# Minibinder design against a Glaciecola DUF2141 protein

The target is a DUF2141 domain-containing protein from Glaciecola.

Target sequence: MNLFQQLTLGSILVLSATAFTQAAEIQLTVSNIQVAKGSIQIAIFNSEETYNNGKAVVTKSIKVTADKLDVSFPNLIDGEYAIKLLHDENDNGRLDTNLVGMPTEGYGFSNNAGRFGPASYADANFAVVGDTPITINIR

Starting binder: DEIIEEALNYIIKNAKIPQPSNWIAFGMKRALEELKKEGDKFSKEIRERIEEILKLLDEVQKMDYKSEEAKKLWKVFLKKVEELEKLIKSQ

A model of the two together, with the target as the first chain:
């Protein structure tokens, strides 16, 4: 009965392709740290709105022990991001300016934007696709 | 060159903000000081205008920037910055 065997062989072996969801990772290097004290405050934003409102999707505080540090941010969705850094030399926990409202400590933005002051999202945003290394120099 | 253009664009963009934060105002001061460093590329008139604008910025930064006095001086600052841009681009 060849038709019955052909219908049985017509069962397509659907290989169950488990969808590999690849989480993206930002692999940040912070360079040009002038003073080996205090902490680097890191804020990561995933849109212009959150960047402008200061509502980071990830934050981290890293003790400074050298003029450079490496830090990873795993489990991200591919997309646009921007990073703000502040070197909090006295560990007062502030992401803003000094007591008179002007920066007195080191700062940085993704793409090394913000040569003169705070960078716009347009200048600071970068694409994250999979593992994304980025270096930001403290200014 | 590129630093002059970048500094000028930063100043113009942020001078249009009616009540800029102190950090933005600090950034404009740094950009104006960068233009000042490039002074050998500018006429005497342009150099004097940069100094005038720096003095205005210093004056505003001593005020409560939300006050009516600061807002009025900020409008003068914006007009001077726009005039500076025209002078530099016509040089």
């Amino acid at each position: 009965m060849n038709l019955f065997q052909q219908l049985t062989l017509g069962s397509i072996l659907v290989l169950s392709a488990t969808a590999f969801t690849q989480a993206a990772e930002i692999q940040l290097t912070v360079s040009n740290i002038q003073v080996a004290k205090g902490s680097i405050q890191i804020a990561i934003f995933n849109s212009e709105e959150t960047y402008n409102n200061g509502k980071a999707v990830v934050t981290k505080s890293i003790k400074v022990t050298a003029d450079k540090l490496d830090v990873s941010f795993p489990n991200l969705i591919d997309g646009e991001y921007a990073i703000k850094l502040l070197h909090d030399e006295n560990d007062n926990g502030r992401l803003d300016t000094n007591l008179v409202g002007m920066p007195t400590e080191g700062y940085g933005f993704s793409n090394n934007a913000g040569r003169f002051g705070p960078a716009s999202y347009a200048d600071a945003n970068f694409a994250v696709v999979g593992d994304t290394p980025i270096t930001i120099n403290i200014r | 060159d590129e630093i002059i253009e970048e500094a000028l664009n930063y100043i113009i963009k942020n001078a249009k903000i009616p009540q800029p934060s102190n950090w933005i105002a600090f950034g404009m001061k740094r950009a104006l000081e960068e233009l000042k460093k490039e002074g050998d590329k500018f006429s005497k008139e342009i150099r004097e205008r940069i100094e005038e604008i720096l003095k205005l910025l210093d004056e505003v930064q001593k005020m409560d920037y939300k006050s009516e006095e600061a807002k009025k001086l900020w409008k003068v600052f914006l007009k001077k910055v726009e005039e500076l841009e025209k002078l530099i681009k016509s040089q």

All structures and binding effects here are computed, and only experiments could confirm them.

## 1. I3Y + N22K + A31S

The binder's I3, in the N-terminal loop, rests against target R115. In helix 2, N22 grazes target V100 and G101, and A31 meets target F116. With these substitutions in place, the target is predicted to be engaged better than by the starting design. Y3 and S31 keep the same partners, while K22 also brushes target L99, perhaps through its greater length. No single substitution can take the credit. All three enter the baseline, the best design so far, on which each step builds.

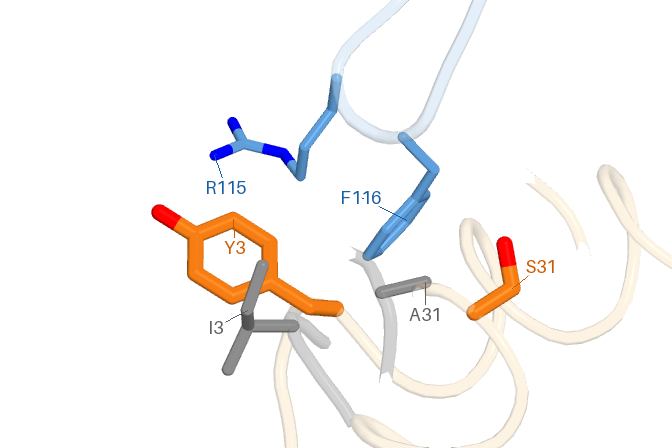
I3Y and A31S beside R115 and F116, with old side chains gray, new ones orange and target residues blue. These views use one predicted model apiece and draw its polar contacts as dashes; the discussion ignores those that don't recur across predictions.

## 2. Y3R + R30K + E34V

Y3 lies against target R115. R30 and E34, in helix 2, both contact target F116, and R30 hydrogen-bonds to its backbone. If these substitutions are made, the binder is expected to bind far worse, so the baseline stays. No reliable complex emerges. Arginine at position 3 could repel R115, and the shorter lysine may miss the hydrogen bond.

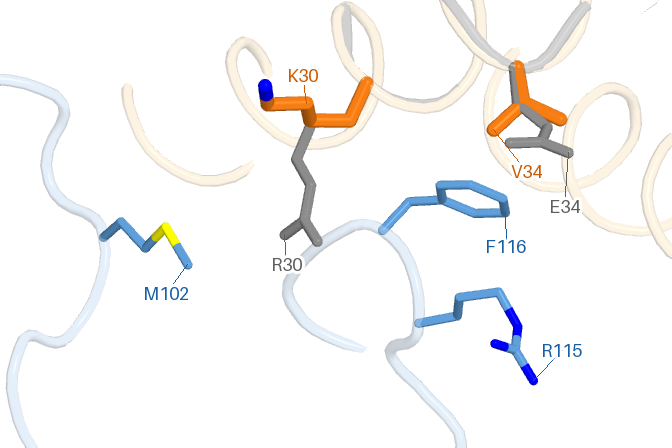
R30K and E34V overlaid on the baseline pose, near target M102, R115 and F116.

## 3. K13I + I24V

K13, in helix 1, forms a salt bridge with target D123, and I24, in helix 2, contacts target P118. The model says this pair strengthens the interface, and both are kept. I13 only skims target S120, A122 and D123, V24 still meets P118, and binder F26 loses its contact with target M102. The salt bridge appears dispensable, but the contacts do not explain the gain.

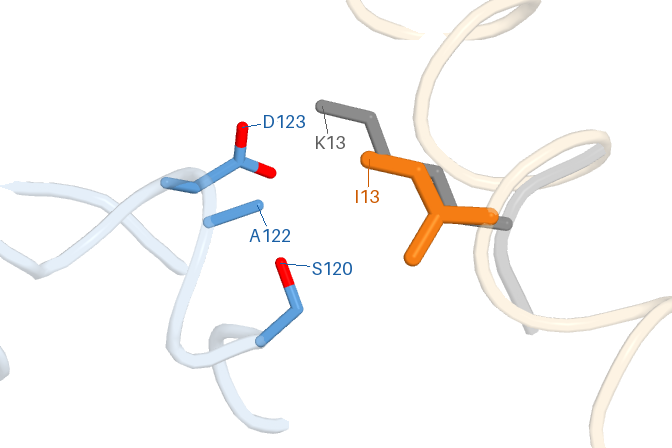
K13I beside target S120, A122 and D123.

## 4. A7N + Y10H

In helix 1, A7 sits against target F116, while Y10 covers target F116 and G117 and hydrogen-bonds to the P118 backbone. Given these substitutions, predicted binding drops sharply, and neither is kept. The model cannot place the binder reliably. Histidine probably lacks tyrosine's reach, and asparagine may be too large and polar beside the F116 ring.

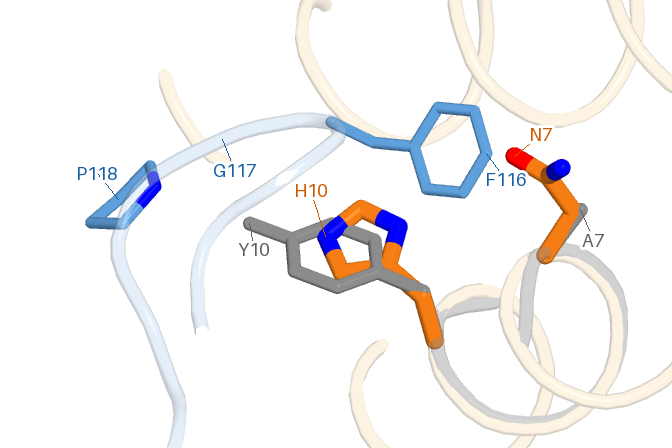
Y10H and A7N overlaid on the baseline pose, near target F116, G117 and P118.

## 5. M28I + D58N + Q61R

M28, in helix 2, and D58 and Q61, in helix 3, make no lasting contact with the target. With this set in place, modelled engagement is better than the baseline's, and all three carry forward. Only R61 reaches the target, grazing V100. That seems too little to explain the gain, which might instead reflect added positive charge or the binder's internal packing.

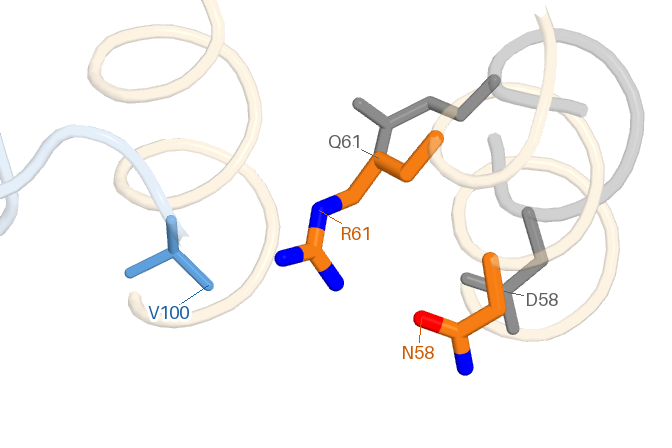
Q61R and D58N, shown with target V100.

## 6. I13V + F26R

I13 skims target S120, A122 and D123, and F26, in helix 2, now rests on target V100 and M102. If both are replaced, the binder is predicted to bind much worse, and the baseline stands. The complex becomes uncertain. Putting a charge against two hydrophobic side chains is the likelier cause, though I13V may contribute.

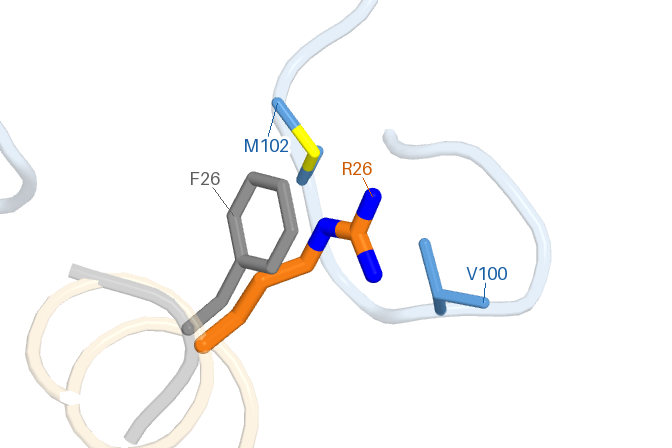
F26R beside target V100 and M102.

## 7. Y3M

Y3 leans on target R115. The model says Y3M leaves the interface about as strong as before, and the baseline keeps tyrosine. Methionine meets the same arginine, suggesting that this contact does not require an aromatic ring.

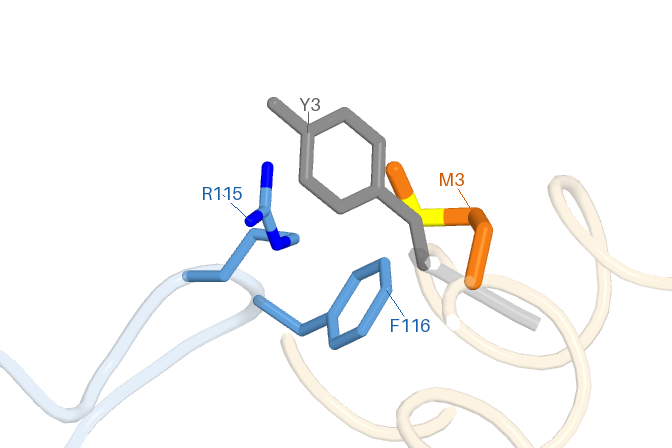
Y3M beside target R115 and F116.

## 8. I13N + S31F

I13 lightly touches target S120, A122 and D123, while S31 sits against target F116. Given this pair, computed binding falls steeply, and both are discarded. No dependable binding mode is found. Phenylalanine may crowd F116 where alanine and serine both fit, although the effect of I13N cannot be separated out.

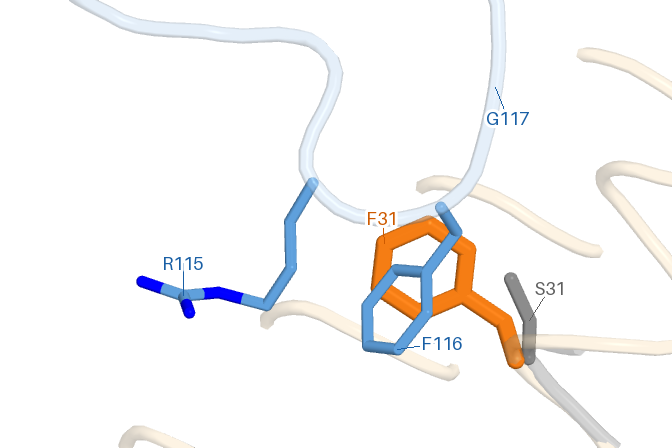
S31F overlaid on the baseline pose, near target R115, F116 and G117.

## 9. R30L

R30 lies along target F116 and hydrogen-bonds to its backbone. With R30L in place, the target is predicted to be engaged far worse, so arginine stays. This substitution alone leaves the complex uncertain. Leucine is shorter and has no side-chain donor, which suggests that the site needs arginine's reach and hydrogen bonding.

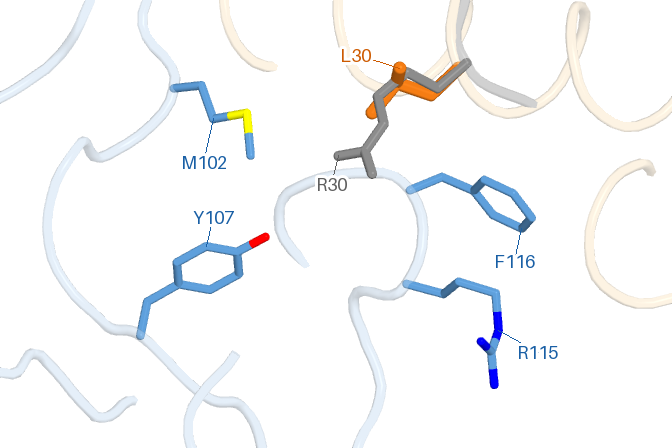
R30L overlaid on the baseline pose, near target M102, Y107, R115 and F116.

## 10. Y3F

Y3 contacts target R115. If Y3F removes its hydroxyl, the binder is expected to bind worse, and tyrosine is retained. F3 touches both R115 and F116, so the contacts do not account for the decline. Nor is the missing hydroxyl a sufficient explanation, since methionine also lacks one and is tolerated.

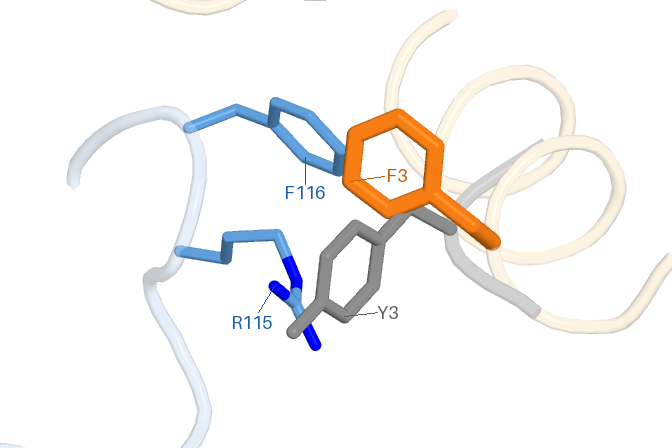
Y3F beside target R115 and F116.

## 11. K22N + S31A + E34L

K22 brushes target L99, V100 and G101, while S31 and E34 contact target F116. The model says these substitutions greatly weaken the interface, and none is adopted. N22 grazes only V100, while A31 and L34 still meet F116. Such small contact changes hardly explain the loss. It could come from reversing two substitutions of step 1, from removing the glutamate, or from both.

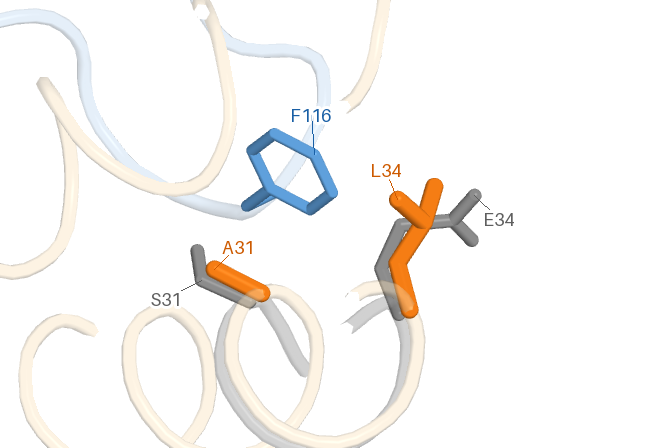
E34L and S31A beside target F116.

## 12. E6N + K22I + R30A

E6, in helix 1, contacts target R115 and F116 and forms a salt bridge with R115. K22 skims target L99 to G101, and R30 holds the F116 backbone. Given these substitutions, predicted binding drops heavily, and the baseline is unchanged. The binder has no reliable placement, plausibly because asparagine cannot form the salt bridge and alanine cannot supply the hydrogen bond.

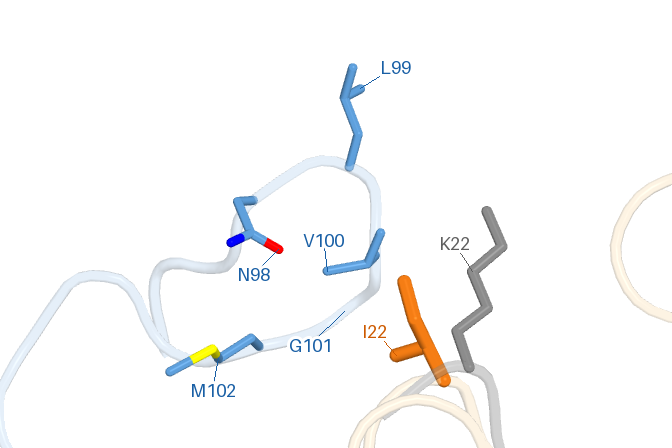
K22I overlaid on the baseline pose, near target N98, L99, V100, G101 and M102.

## 13. Y3S + Y10R + R30Q

Y3 meets target R115, Y10 spans target F116 to P118, and R30 contacts F116. The last two also hydrogen-bond to the target backbone. With this trio in place, modelled engagement is far worse than the baseline's, and it is set aside. No convincing complex forms. Losing two rings and shortening residue 30 probably removes much of the grip on this loop.

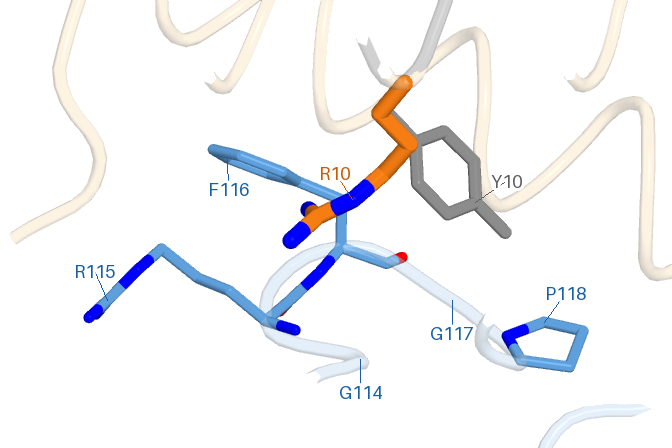
Y10R overlaid on the baseline pose, near target G114, R115, F116, G117 and P118.

## 14. Y65L

Y65, in a binder loop, has no persistent target contact. If Y65L is made, the binder is predicted to bind better, and leucine joins the baseline. L65 makes no lasting contact either, so any benefit is presumably indirect, perhaps through the binder's own conformation.

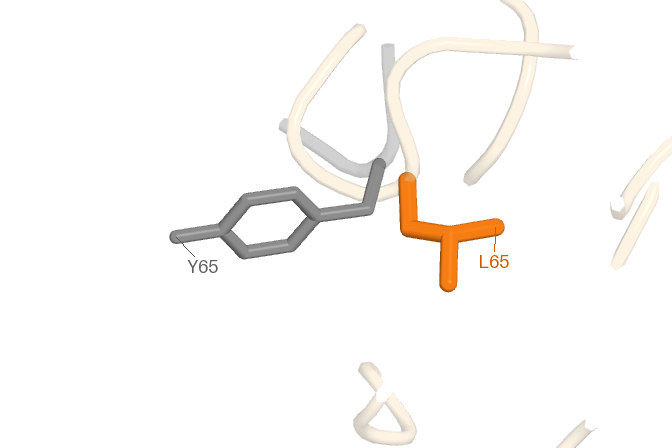
Y65L, with no target residue close enough to draw.

## 15. W23I

W23, in helix 2, nestles among target G101, M102, P103, Y107, F109, G117 and P118, and its backbone hydrogen-bonds to that of target V100. The model says W23I severely weakens the interface, so tryptophan stays. The binder's position becomes uncertain. Isoleucine is hydrophobic too, but probably cannot fill the space that the broad indole ring occupies.

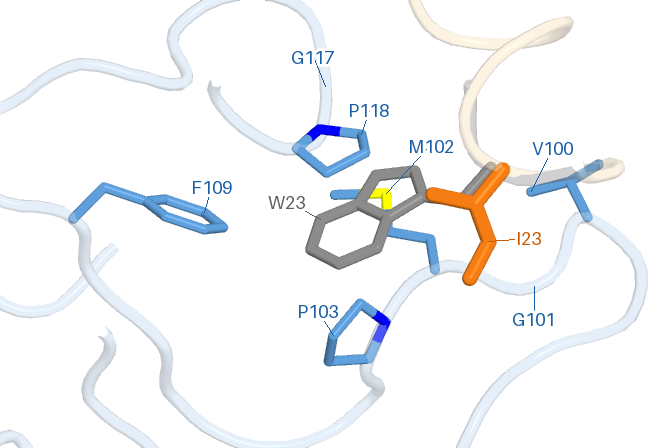
W23I overlaid on the baseline pose, near target V100 to P103, F109, G117 and P118.

## 16. Y10T + G27T + R30F

Y10 and R30 both contact target F116 and hydrogen-bond to the target backbone, while G27, in helix 2, grazes target F116 and G117. Given these substitutions, computed binding plunges, and none carries forward. The model settles on no clear complex. Both hydrogen bonds are probably lost, and a side chain at position 27 may obstruct the close approach that glycine allows.

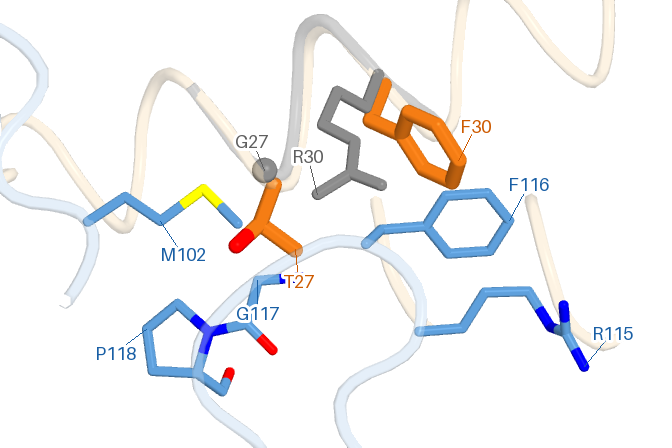
R30F and G27T overlaid on the baseline pose, near target M102 and R115 to P118.

## 17. E6D + I13M

E6 lies against target R115 and F116, pairing with the arginine's charge, and I13 skims target S120, A122 and D123. With both replaced, predicted engagement is much worse, and the baseline holds. D6 retains the salt bridge and the F116 contact but no longer packs against R115. M13 rests on A122, and binder I17 gains a contact with target N52. The shorter acid may fit less well, or methionine may shift the binder.

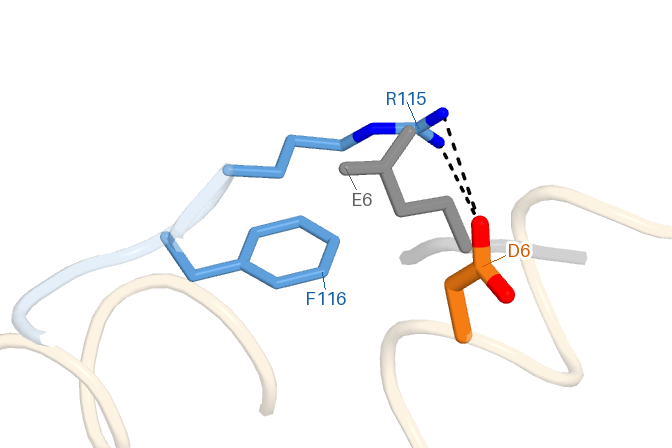
E6D beside target R115 and F116.

## 18. K16E

K16, in helix 1, makes no sustained contact with the target. If K16E is made, the binder is expected to bind far worse, so lysine remains. E16 has no steady partner either, leaving the loss unexplained by contacts. The charge reversal might act through longer-range electrostatics.

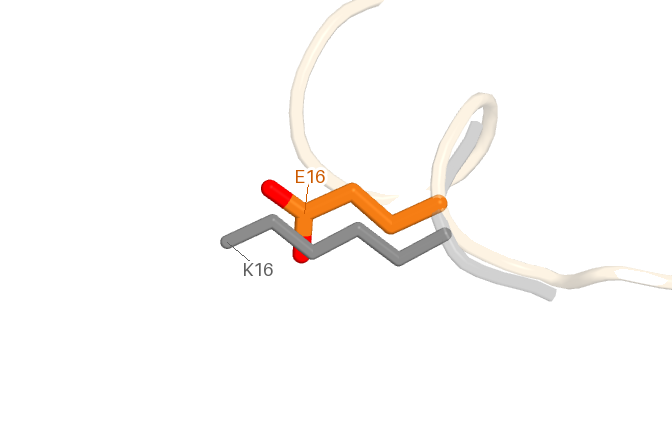
K16E, with no target residue close enough to draw.

## The final design and what the target favors

The best design overall comes from step 14 and carries I3Y + K13I + N22K + I24V + M28I + A31S + D58N + Q61R + Y65L. It is predicted to bind far better than the starting design, with a confidently modelled interface.

Final binder: DEYIEEALNYIIINAKIPQPSKWVAFGIKRSLEELKKEGDKFSKEIRERIEEILKLLNEVRKMDLKSEEAKKLWKVFLKKVEELEKLIKSQ

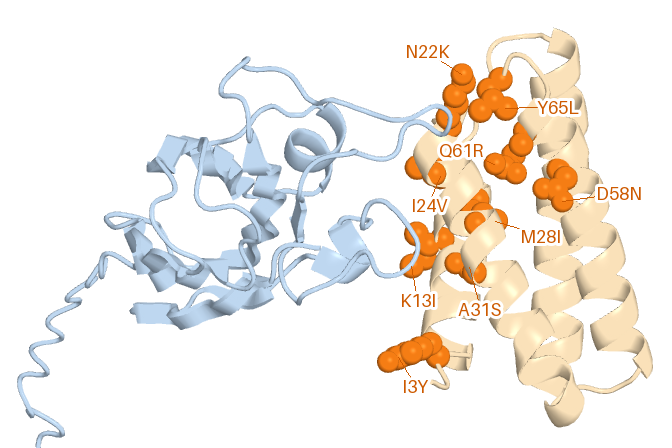
The final complex, with the target pale blue, the binder pale orange and side chains that differ from the start as orange spheres.

The predictions favor a binder that grips two target loops, L99 to P103 and R115 to P118. The clearest needs, each tested by a single substitution, are a broad aromatic ring at binder position 23, where tryptophan spans both loops, and a long hydrogen-bond donor at 30, where arginine reaches the F116 backbone.

Evidence from combined substitutions also favors tyrosine at binder position 10 for the P118 backbone, glutamate at 6 for R115, and a hydrophobic ring at 26 for V100 and M102. Around target F116, it points to small residues at 7, 27 and 31, and glutamate at 34. Position 3 takes tyrosine or methionine more readily than phenylalanine, and the best design has isoleucine at 13 and valine at 24.

The models argue against shrinking W23, replacing R30 or Y10, crowding target F116, putting charge against target V100 and M102, or making binder position 16 acidic. They also favor leucine over tyrosine at binder position 65, so residues without direct target contacts deserve attention too.